# Mutating a nanobody against a colicin D domain-containing protein

The target is a colicin D domain-containing protein from Halobacteria, possibly just one domain of it: MHVQRIKNDPKDNTVQGGTESKSYPDSGIDFPDPQLNAKFKHANDFGIDGNWNKENKQRFEQALREHITDKATKVIEGTYHKQPAIHYYNPQTKNNVMIYPDGEFWSAWKLSGEQEKHLLTTGDL

The starting nanobody, our first baseline, numbered sequentially like the target: QVQLQESGGGLVQAGGSLRLSCTASGRAVSRYNYGWFRQAPGKEREFVATVIYRDGSTDYADSVKGRFTISRDNAKNTVYLQMNSLKPEDTAVYYCAAALTPRLRDESQYLYWGQGTQVTVSS

This is the structural model for those sequences.
């Protein structure tokens, strides 16, 4: 096998690992458009200003993916609303991205100091 | 959420072969990337191989390329590590691990870990 990355998931139009395209074949995390839309109210926390549209959806999804892969981001298994969640928490920005255990994007926002303390001590929000 | 159980370790002569298995159980186990890591006595745990959920592509540590093959069987929720041409330096406890994210050589990205299985290669 050569080092070429393979893109064969028809729902995945993102790219990871230094290529130009939008595929992320090495990530089990999906960002469905309805959920990105529902949580776009938090997009300012990730540097995305303006209204929901195709460009800003792609920018928001890209920012969330960059957050998850940032070397400073910590992975915390815990809960959200008493249901299992995987937290991708960055202590430099205070942003947290939450993923359902099946890999679907749930929500994301910049944590308050109290939320940060609670997450780091319990794994729960 | 995901429980991993390794098997197939043991004692083998240099030049021999072993196949390790890792059975995953829990929710959405087919959506995870899986990797093998190993830890020799007195050494830090190191990456061995990974297989990616979406396209099944693989990556290997340089020390095992051409000798080891990782594969997965989603129908059985099992990941395999076929180890050929074994050398005494392959002696280690081998761990299976699962992650949803990229950077699969980075052990900190792995959420769930098995208990480990001992592989001993005698000269």
């Amino acid at each position: 096998m050569h080092v070429q990355r393979i893109k064969n998931d028809p729902k995945d139009n993102t790219v990871q690992g230094g290529t130009e395209s939008k595929s992320y074949p090495d990530s089990g995390i999906d960002f469905p458009d309805p959920q990105l839309n529902a949580k776009f109210k938090h997009a300012n926390d990730f540097g995305i200003d303006g209204n929901w549209n195709k460009e800003n959806k792609q920018r928001f999804e890209q920012a969330l993916r960059e957050h998850i892969t940032d070397k400073a981001t910590k992975v915390i298994e815990g809960t959200y609303h008493k249901q299992p969640a995987i937290h991708y928490y960055n202590p430099q920005t205070k942003n947290n991205v939450m993923i359902y255990p099946d890999g679907e994007f749930w929500s994301a926002w910049k944590l308050s100091g109290e939320q940060e303390k609670h997450l780091l001590t319990t794994g729960d929000l | 959420q995901v429980q991993l159980q390794e098997s197939g370790g043991g004692l083998v002569q240099a030049g021999g072969s072993l196949r390790l298995s890792c059975t995953a159980s829990g929710r959405a186990v087919s959506r995870y990337n899986y990797g093998w890591f190993r830890q020799a006595p007195g050494k830090e745990r190191e990456f061995v191989a990974t297989v990616i959920y979406r396209d099944g592509s693989t990556d290997y540590a340089d020390s095992v390329k051409g000798r080891f093959t990782i594969s997965r069987d989603n129908a059985k929720n099992t990941v395999y590590l076929q180890m050929n041409s074994l050398k005494p330096e392959d002696t280690a406890v081998y761990y299976c691990a699962a992650a949803l994210t990229p950077r699969l050589r980075d052990e900190s990205q792995y959420l769930y870990w098995g208990q480990g299985t001992q592989v001993t290669v005698s000269s």

All structures and binding effects here were computed rather than measured, and they may be mistaken.

## Mutant 1

We began with Ala28 to Ser in the nanobody's CDR1 and Ile52 to Leu in CDR2. The original side chains rested against target Asp102 and Asp26, respectively.

The pair was expected to hurt binding. No reliable complex emerged, and the old contacts don't explain why such mild changes fared poorly.

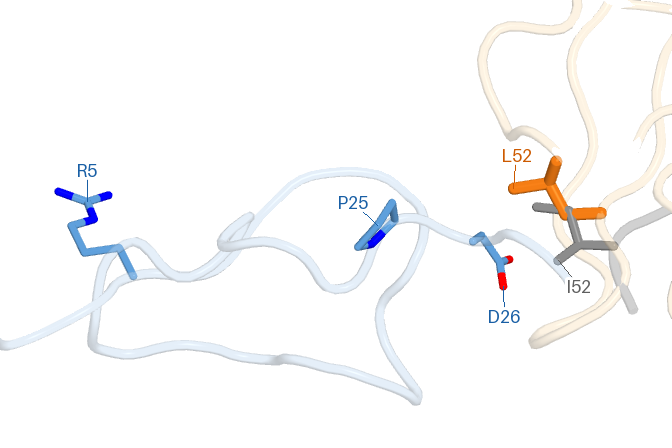
Ile52 to Leu near target Pro25 and Asp26, with the old side chain gray, the new one orange and target residues blue. In every panel, a dashed line is a polar contact in that particular model; the description keeps to bonds found in a majority of the models.

## Mutant 2

Next came Tyr32 to Glu and Arg54 to Thr. Tyr32 had hydrogen-bonded to the backbone of target Pro101. Arg54 had touched target Pro25, bonded to the Ser27 backbone and formed a salt bridge with Asp30.

This was a poorer predicted binder, with no dependable placement. Trading positive charge for negative probably suited these acidic target loops badly.

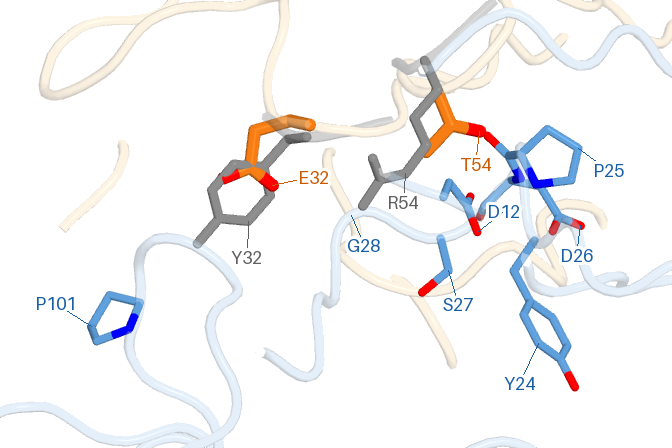
Arg54 to Thr and Tyr32 to Glu, overlaid on the baseline pose near target Asp26, Ser27 and Pro101.

## Mutant 3

Here Ala28 to Phe and Ile52 to Leu joined two CDR3 mutations, Leu100 to Arg and Pro102 to Ile. Leu100 had nestled against target Gly28, Ile29 and Gly103, and Pro102 against Asp26, Ser27 and Thr69.

The set was predicted to be deleterious, and its position was uncertain. Arginine may have fitted leucine's nonpolar site poorly, though any of the four could have contributed.

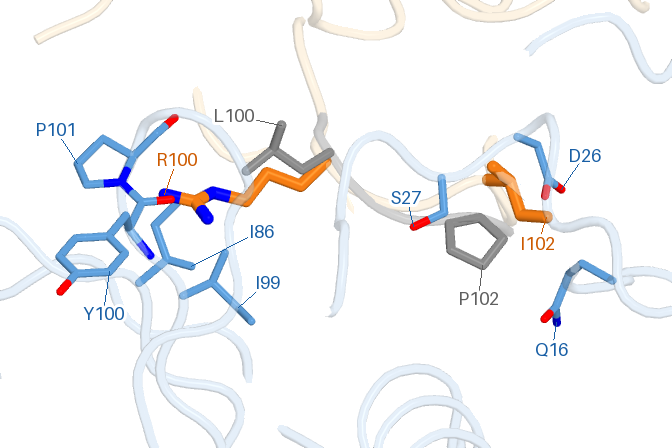
Leu100 to Arg and Pro102 to Ile, overlaid on the baseline pose near target Asp26, Ser27 and Ile86.

## Mutant 4

We returned to CDR2 with Arg54 to Tyr and Ser57 to Met. Arg54 had paired with target Asp30, while Ser57 had no lasting contact.

These mutations were expected to reduce affinity. The complex could not be modelled convincingly, perhaps because neutral tyrosine cannot form a salt bridge.

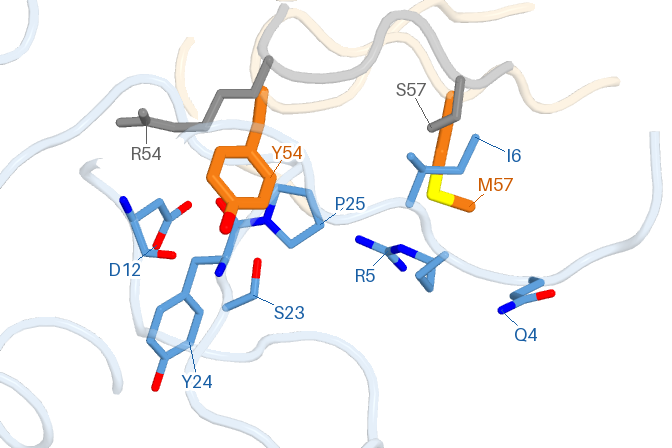
Arg54 to Tyr and Ser57 to Met, overlaid on the baseline pose near target Tyr24 and Pro25.

## Mutant 5

This mutant combined Ala28 to Ser, Asn33 to Asp, Ala99 to Leu and Thr101 to Ser. Ala28 had touched target Asp102, Asn33 had bonded to the Asp26 backbone, and Thr101 had leaned on Ile68 and Tyr88. Ala99 had no steady partner.

The combination was expected to help, and it became the baseline. Ser28 kept its contact, Leu99 made none, and Asp33 and Ser101 only grazed the target. The nanobody shifted, and Leu100 exchanged its backbone bond to target Gly28 for one to Tyr88. Binder Pro102 reached target Ile68, and binder Arg103 reached target Lys71. The repositioning may explain the gain, but no single mutation could be credited.

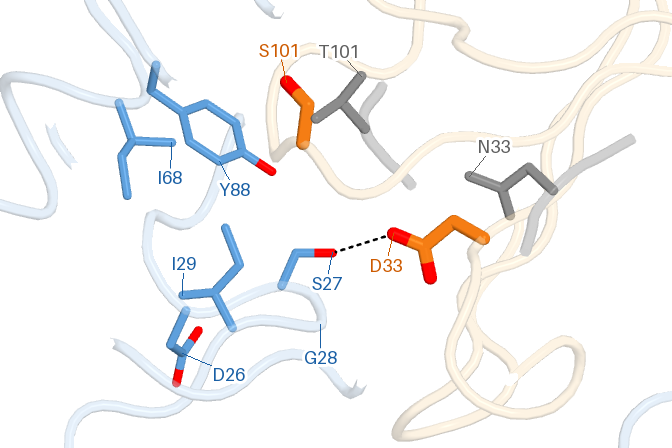
Thr101 to Ser and Asn33 to Asp, near target Asp26, Ser27, Ile68 and Tyr88.

## Mutant 6

Both mutations now fell in CDR3: Ser101 to Phe and Tyr112 to Pro. Ser101 had brushed target Tyr88, and Tyr112 had both touched and hydrogen-bonded to target Glu77.

The result was a much poorer predicted binder, lacking a credible pose. Phenylalanine may have been too bulky, and proline cannot donate a hydrogen bond.

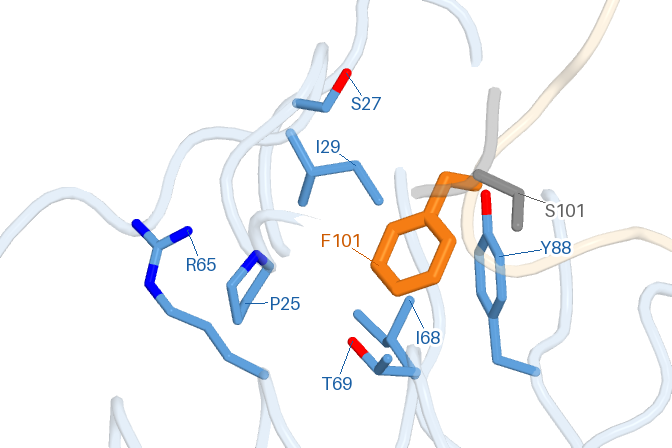
Ser101 to Phe, overlaid on the baseline pose near target Ile68, Thr69 and Tyr88.

## Mutant 7

Then we tried Arg54 to Lys and Asp55 to Gly. Arg54 had still bridged to target Asp30, and Asp55 had skimmed target Ile6.

The exchange was predicted to be neutral, so the baseline stayed. In a shifted pose, Lys54 formed a salt bridge with target Asp26 instead, while Gly55 made no steady contact. Positive charge seemed to matter more here than which aspartate received it.

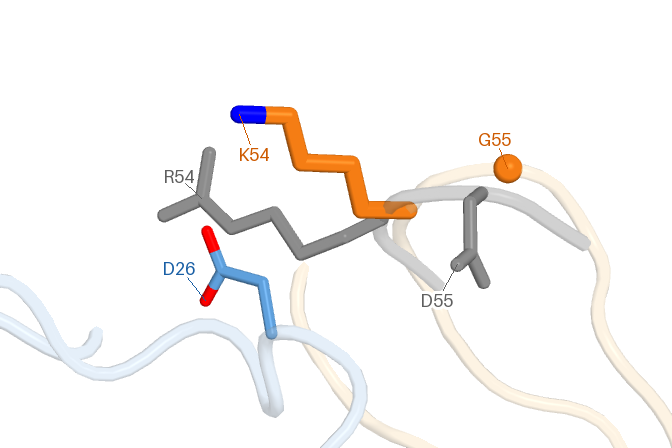
Arg54 to Lys and Asp55 to Gly near target Asp26, with the old binder overlaid on the new pose.

## Mutant 8

Leu100 to Phe came with Gln109 to Glu. Leu100 had lain against target Ile29, Ile86 and Gly103. Gln109 had touched target Val75 and bonded to the Thr73 backbone.

Affinity was expected to drop sharply, and no trustworthy arrangement appeared. The ring may have crowded leucine's site, and glutamate lacks glutamine's hydrogen-bond donor.

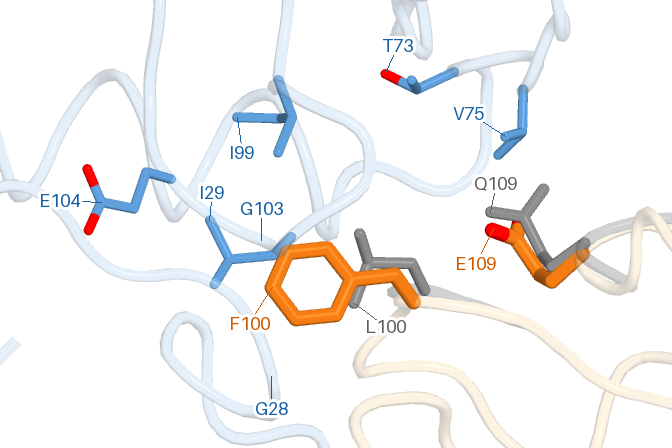
Leu100 to Phe and Gln109 to Glu, overlaid on the baseline pose near target Ile29, Thr73 and Val75.

## Mutant 9

We next made Tyr53 to Ser and Gln109 to Arg. Tyr53 had no steady contact in this baseline, while Gln109 lay by target Thr73 and Val75.

This better predicted binder became the baseline. Ser53 stayed clear, but Arg109 hydrogen-bonded to the backbones of target Ile68, Asp70 and Thr73. As the pose adjusted, Leu100 returned its backbone bond to target Gly28, and Ser101 settled against target Tyr88. Arginine's reach and multiple donors plausibly suited the carbonyls at this helix end, although it was never tested alone.

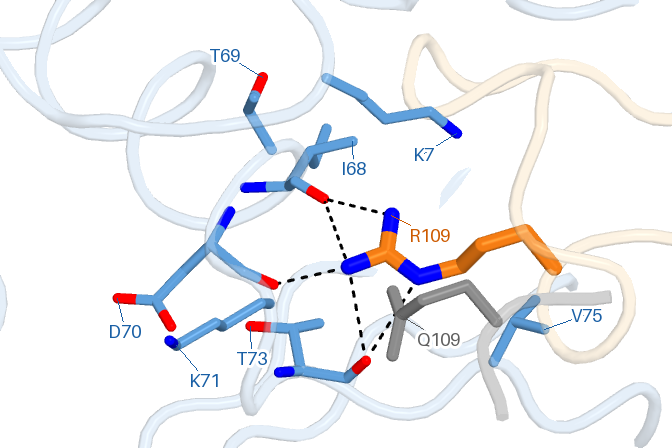
Gln109 to Arg near target Ile68, Asp70 and Thr73.

## Mutant 10

Ser28 to Leu was paired with Arg54 to Asn. Ser28 had touched target Asp102, and Arg54 had bridged to both Asp26 and Asp30.

We expected these to hurt considerably, as the model found no convincing fit. Losing the positive charge was again a likely cause, and leucine may have been too large.

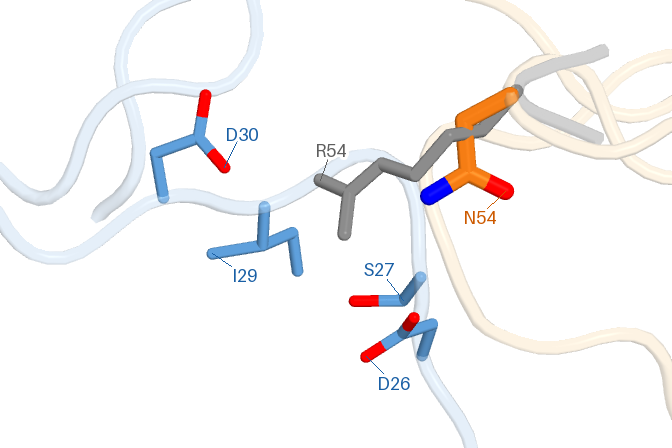
Arg54 to Asn, overlaid on the baseline pose near target Asp26, Ser27 and Asp30.

## Mutant 11

Now we took Asp33 to His and Leu111 to Val. Asp33 had grazed target Ser27 and Gly28, while Leu111 had covered target Val75 and Ile86.

The pair was predicted to be strongly deleterious, leaving the placement unresolved. Shorter valine may have fallen short of that hydrophobic patch, though histidine could share the blame.

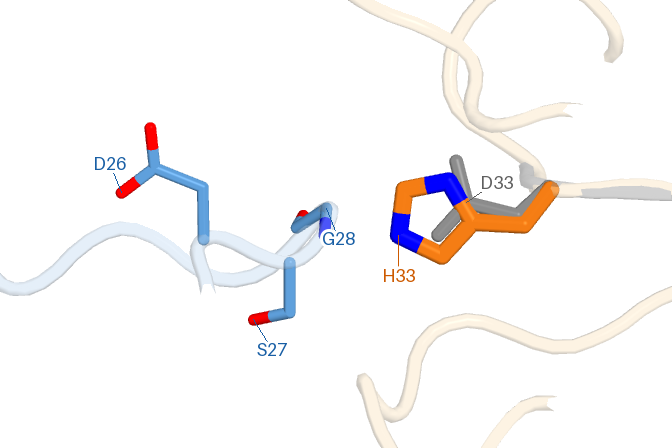
Asp33 to His, overlaid on the baseline pose near target Asp26, Ser27 and Gly28.

## Mutant 12

Asp33 to Asn restored a starting residue, alongside Ile52 to Leu. Asp33 had only skimmed the target, and Ile52 by now had no steady contact.

Together they were expected to enhance affinity greatly, and both were carried forward. Asn33 regained its bond to the target Asp26 backbone, and Leu52 lay against Pro25 and Asp26. With the pose shifting, binder Arg31 added contacts with target Gly103 and a salt bridge to Glu104. A neutral donor probably suited this acidic loop better than a carboxylate. Leu52 had also appeared in mutants 1 and 3, so its effect may depend on its surroundings.

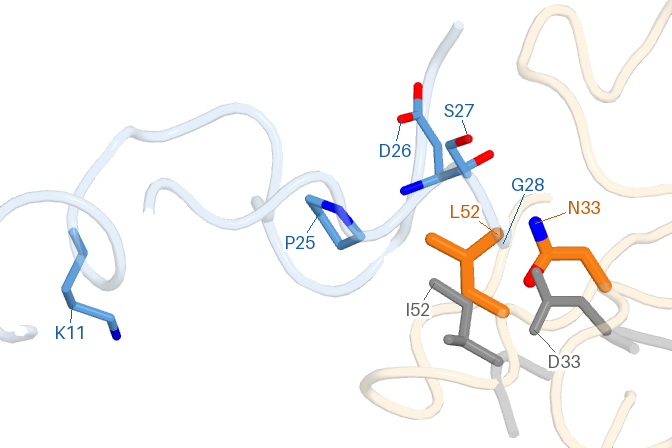
Asp33 to Asn and Ile52 to Leu, near target Pro25, Asp26 and Ser27.

## Mutant 13

We followed with Tyr32 to Leu and Arg103 to Trp. Tyr32 had bonded to the target Pro101 backbone, and Arg103 had lain along target Thr69 and Lys71.

Predicted binding was far poorer, with no secure pose. Leucine has no hydroxyl to donate a bond, and rigid tryptophan may have fitted badly.

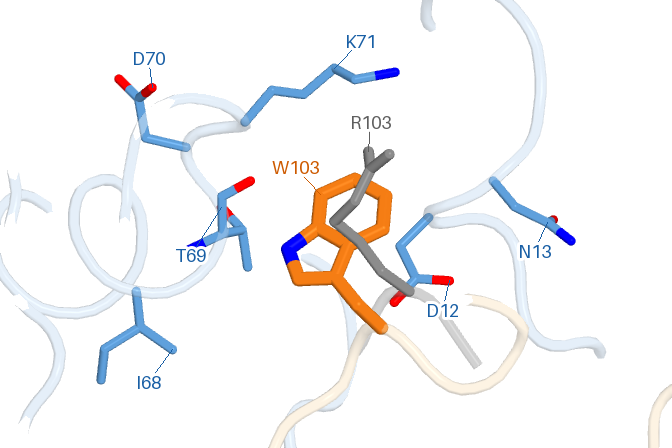
Arg103 to Trp near target Thr69, Asp70 and Lys71.

## Mutant 14

This mutant reworked CDR3 with Leu100 to Asn, Pro102 to His, Arg105 to Ile and Arg109 to Asn. Leu100 and Pro102 had contacted the target loop from Asp26 to Ile29, and Arg109 the backbone around Asp70. Arg105 had no regular partner.

The set was expected to reduce affinity severely, and its orientation remained doubtful. Asparagine probably replaced neither leucine's nonpolar surface nor arginine's reach.

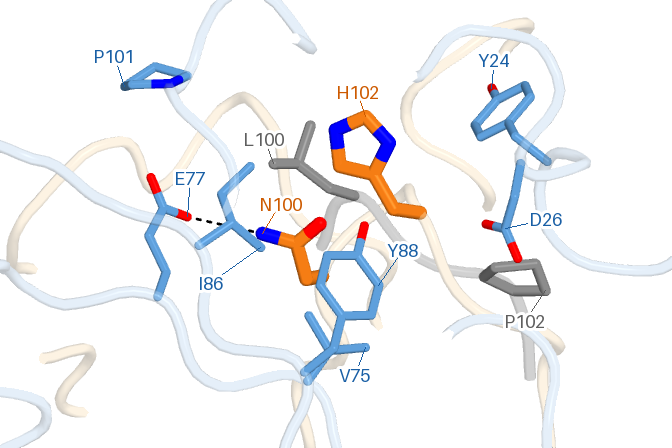
Leu100 to Asn and Pro102 to His, near target Asp26, Ile86 and Tyr88.

## Mutant 15

Here we combined Tyr32 to Phe, Leu52 to Phe, Leu100 to Val and Leu111 to His. Tyr32 had bonded to target Pro101, and the leucines had touched target Pro25, Ile29 and Val75, respectively, among others.

A strongly deleterious effect was predicted, without a believable complex. Removing the hydroxyl and reshaping the nonpolar contacts could each have contributed.

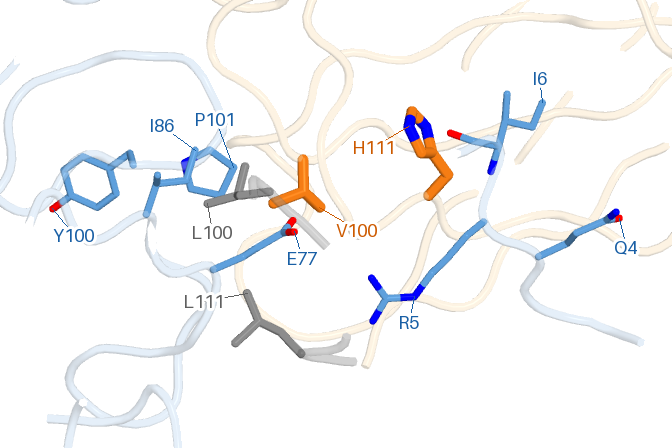
Leu100 to Val and Leu111 to His, near target Glu77, Ile86 and Tyr100.

## Mutant 16

Ser28 to Arg came with Asp59 to Met. Ser28 had rested on target Asp102, while Asp59 had no persistent contact.

This was expected to hurt badly, and the nanobody could not be placed reliably. Despite the attractive charge, arginine may have been too large, though methionine's role was unknown.

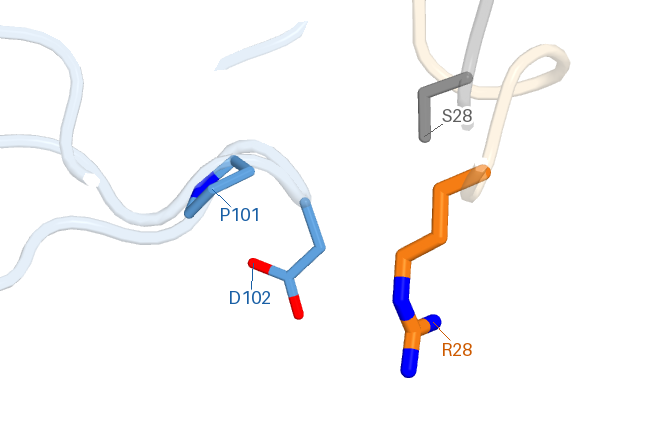
Ser28 to Arg near target Pro101 and Asp102.

## What the predictions favor

Mutant 12 was the best design, a far better predicted binder than the start, with a confidently modelled interface. It retained Ala28 to Ser, Ile52 to Leu, Tyr53 to Ser, Ala99 to Leu, Thr101 to Ser and Gln109 to Arg.

Its sequence was: QVQLQESGGGLVQAGGSLRLSCTASGRSVSRYNYGWFRQAPGKEREFVATVLSRDGSTDYADSVKGRFTISRDNAKNTVYLQMNSLKPEDTAVYYCAALLSPRLRDESRYLYWGQGTQVTVSS

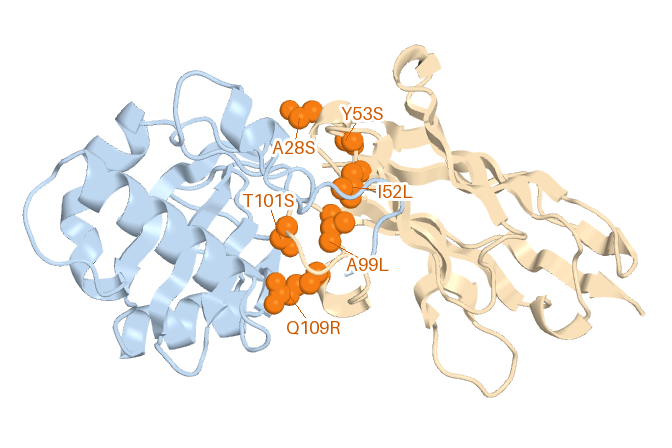
The final complex, with the target pale blue, the binder pale orange and side chains differing from the start as orange spheres.

Mutations always came in groups, so these preferences are inferences. The predictions favored positive charge facing target Asp26, Asp30 and Glu104, supplied by binder Arg31 and by arginine or lysine at 54. They favored hydrogen-bond donors: binder Tyr32, Asn33 and Arg109 for the target backbone, and Tyr112 for target Glu77.

For packing, they favored leucine at binder positions 52, 100 and 111, against target Pro25, Ile29 and the Val75–Ile86 patch. Binder Pro102 and Arg103 completed the contact, by target Ser27 and Thr69.

They disfavored bulk at binder positions 28 and 101, an uncharged residue at 54, replacing Leu100 or Leu111, and exchanging those donors for acidic or nonpolar side chains.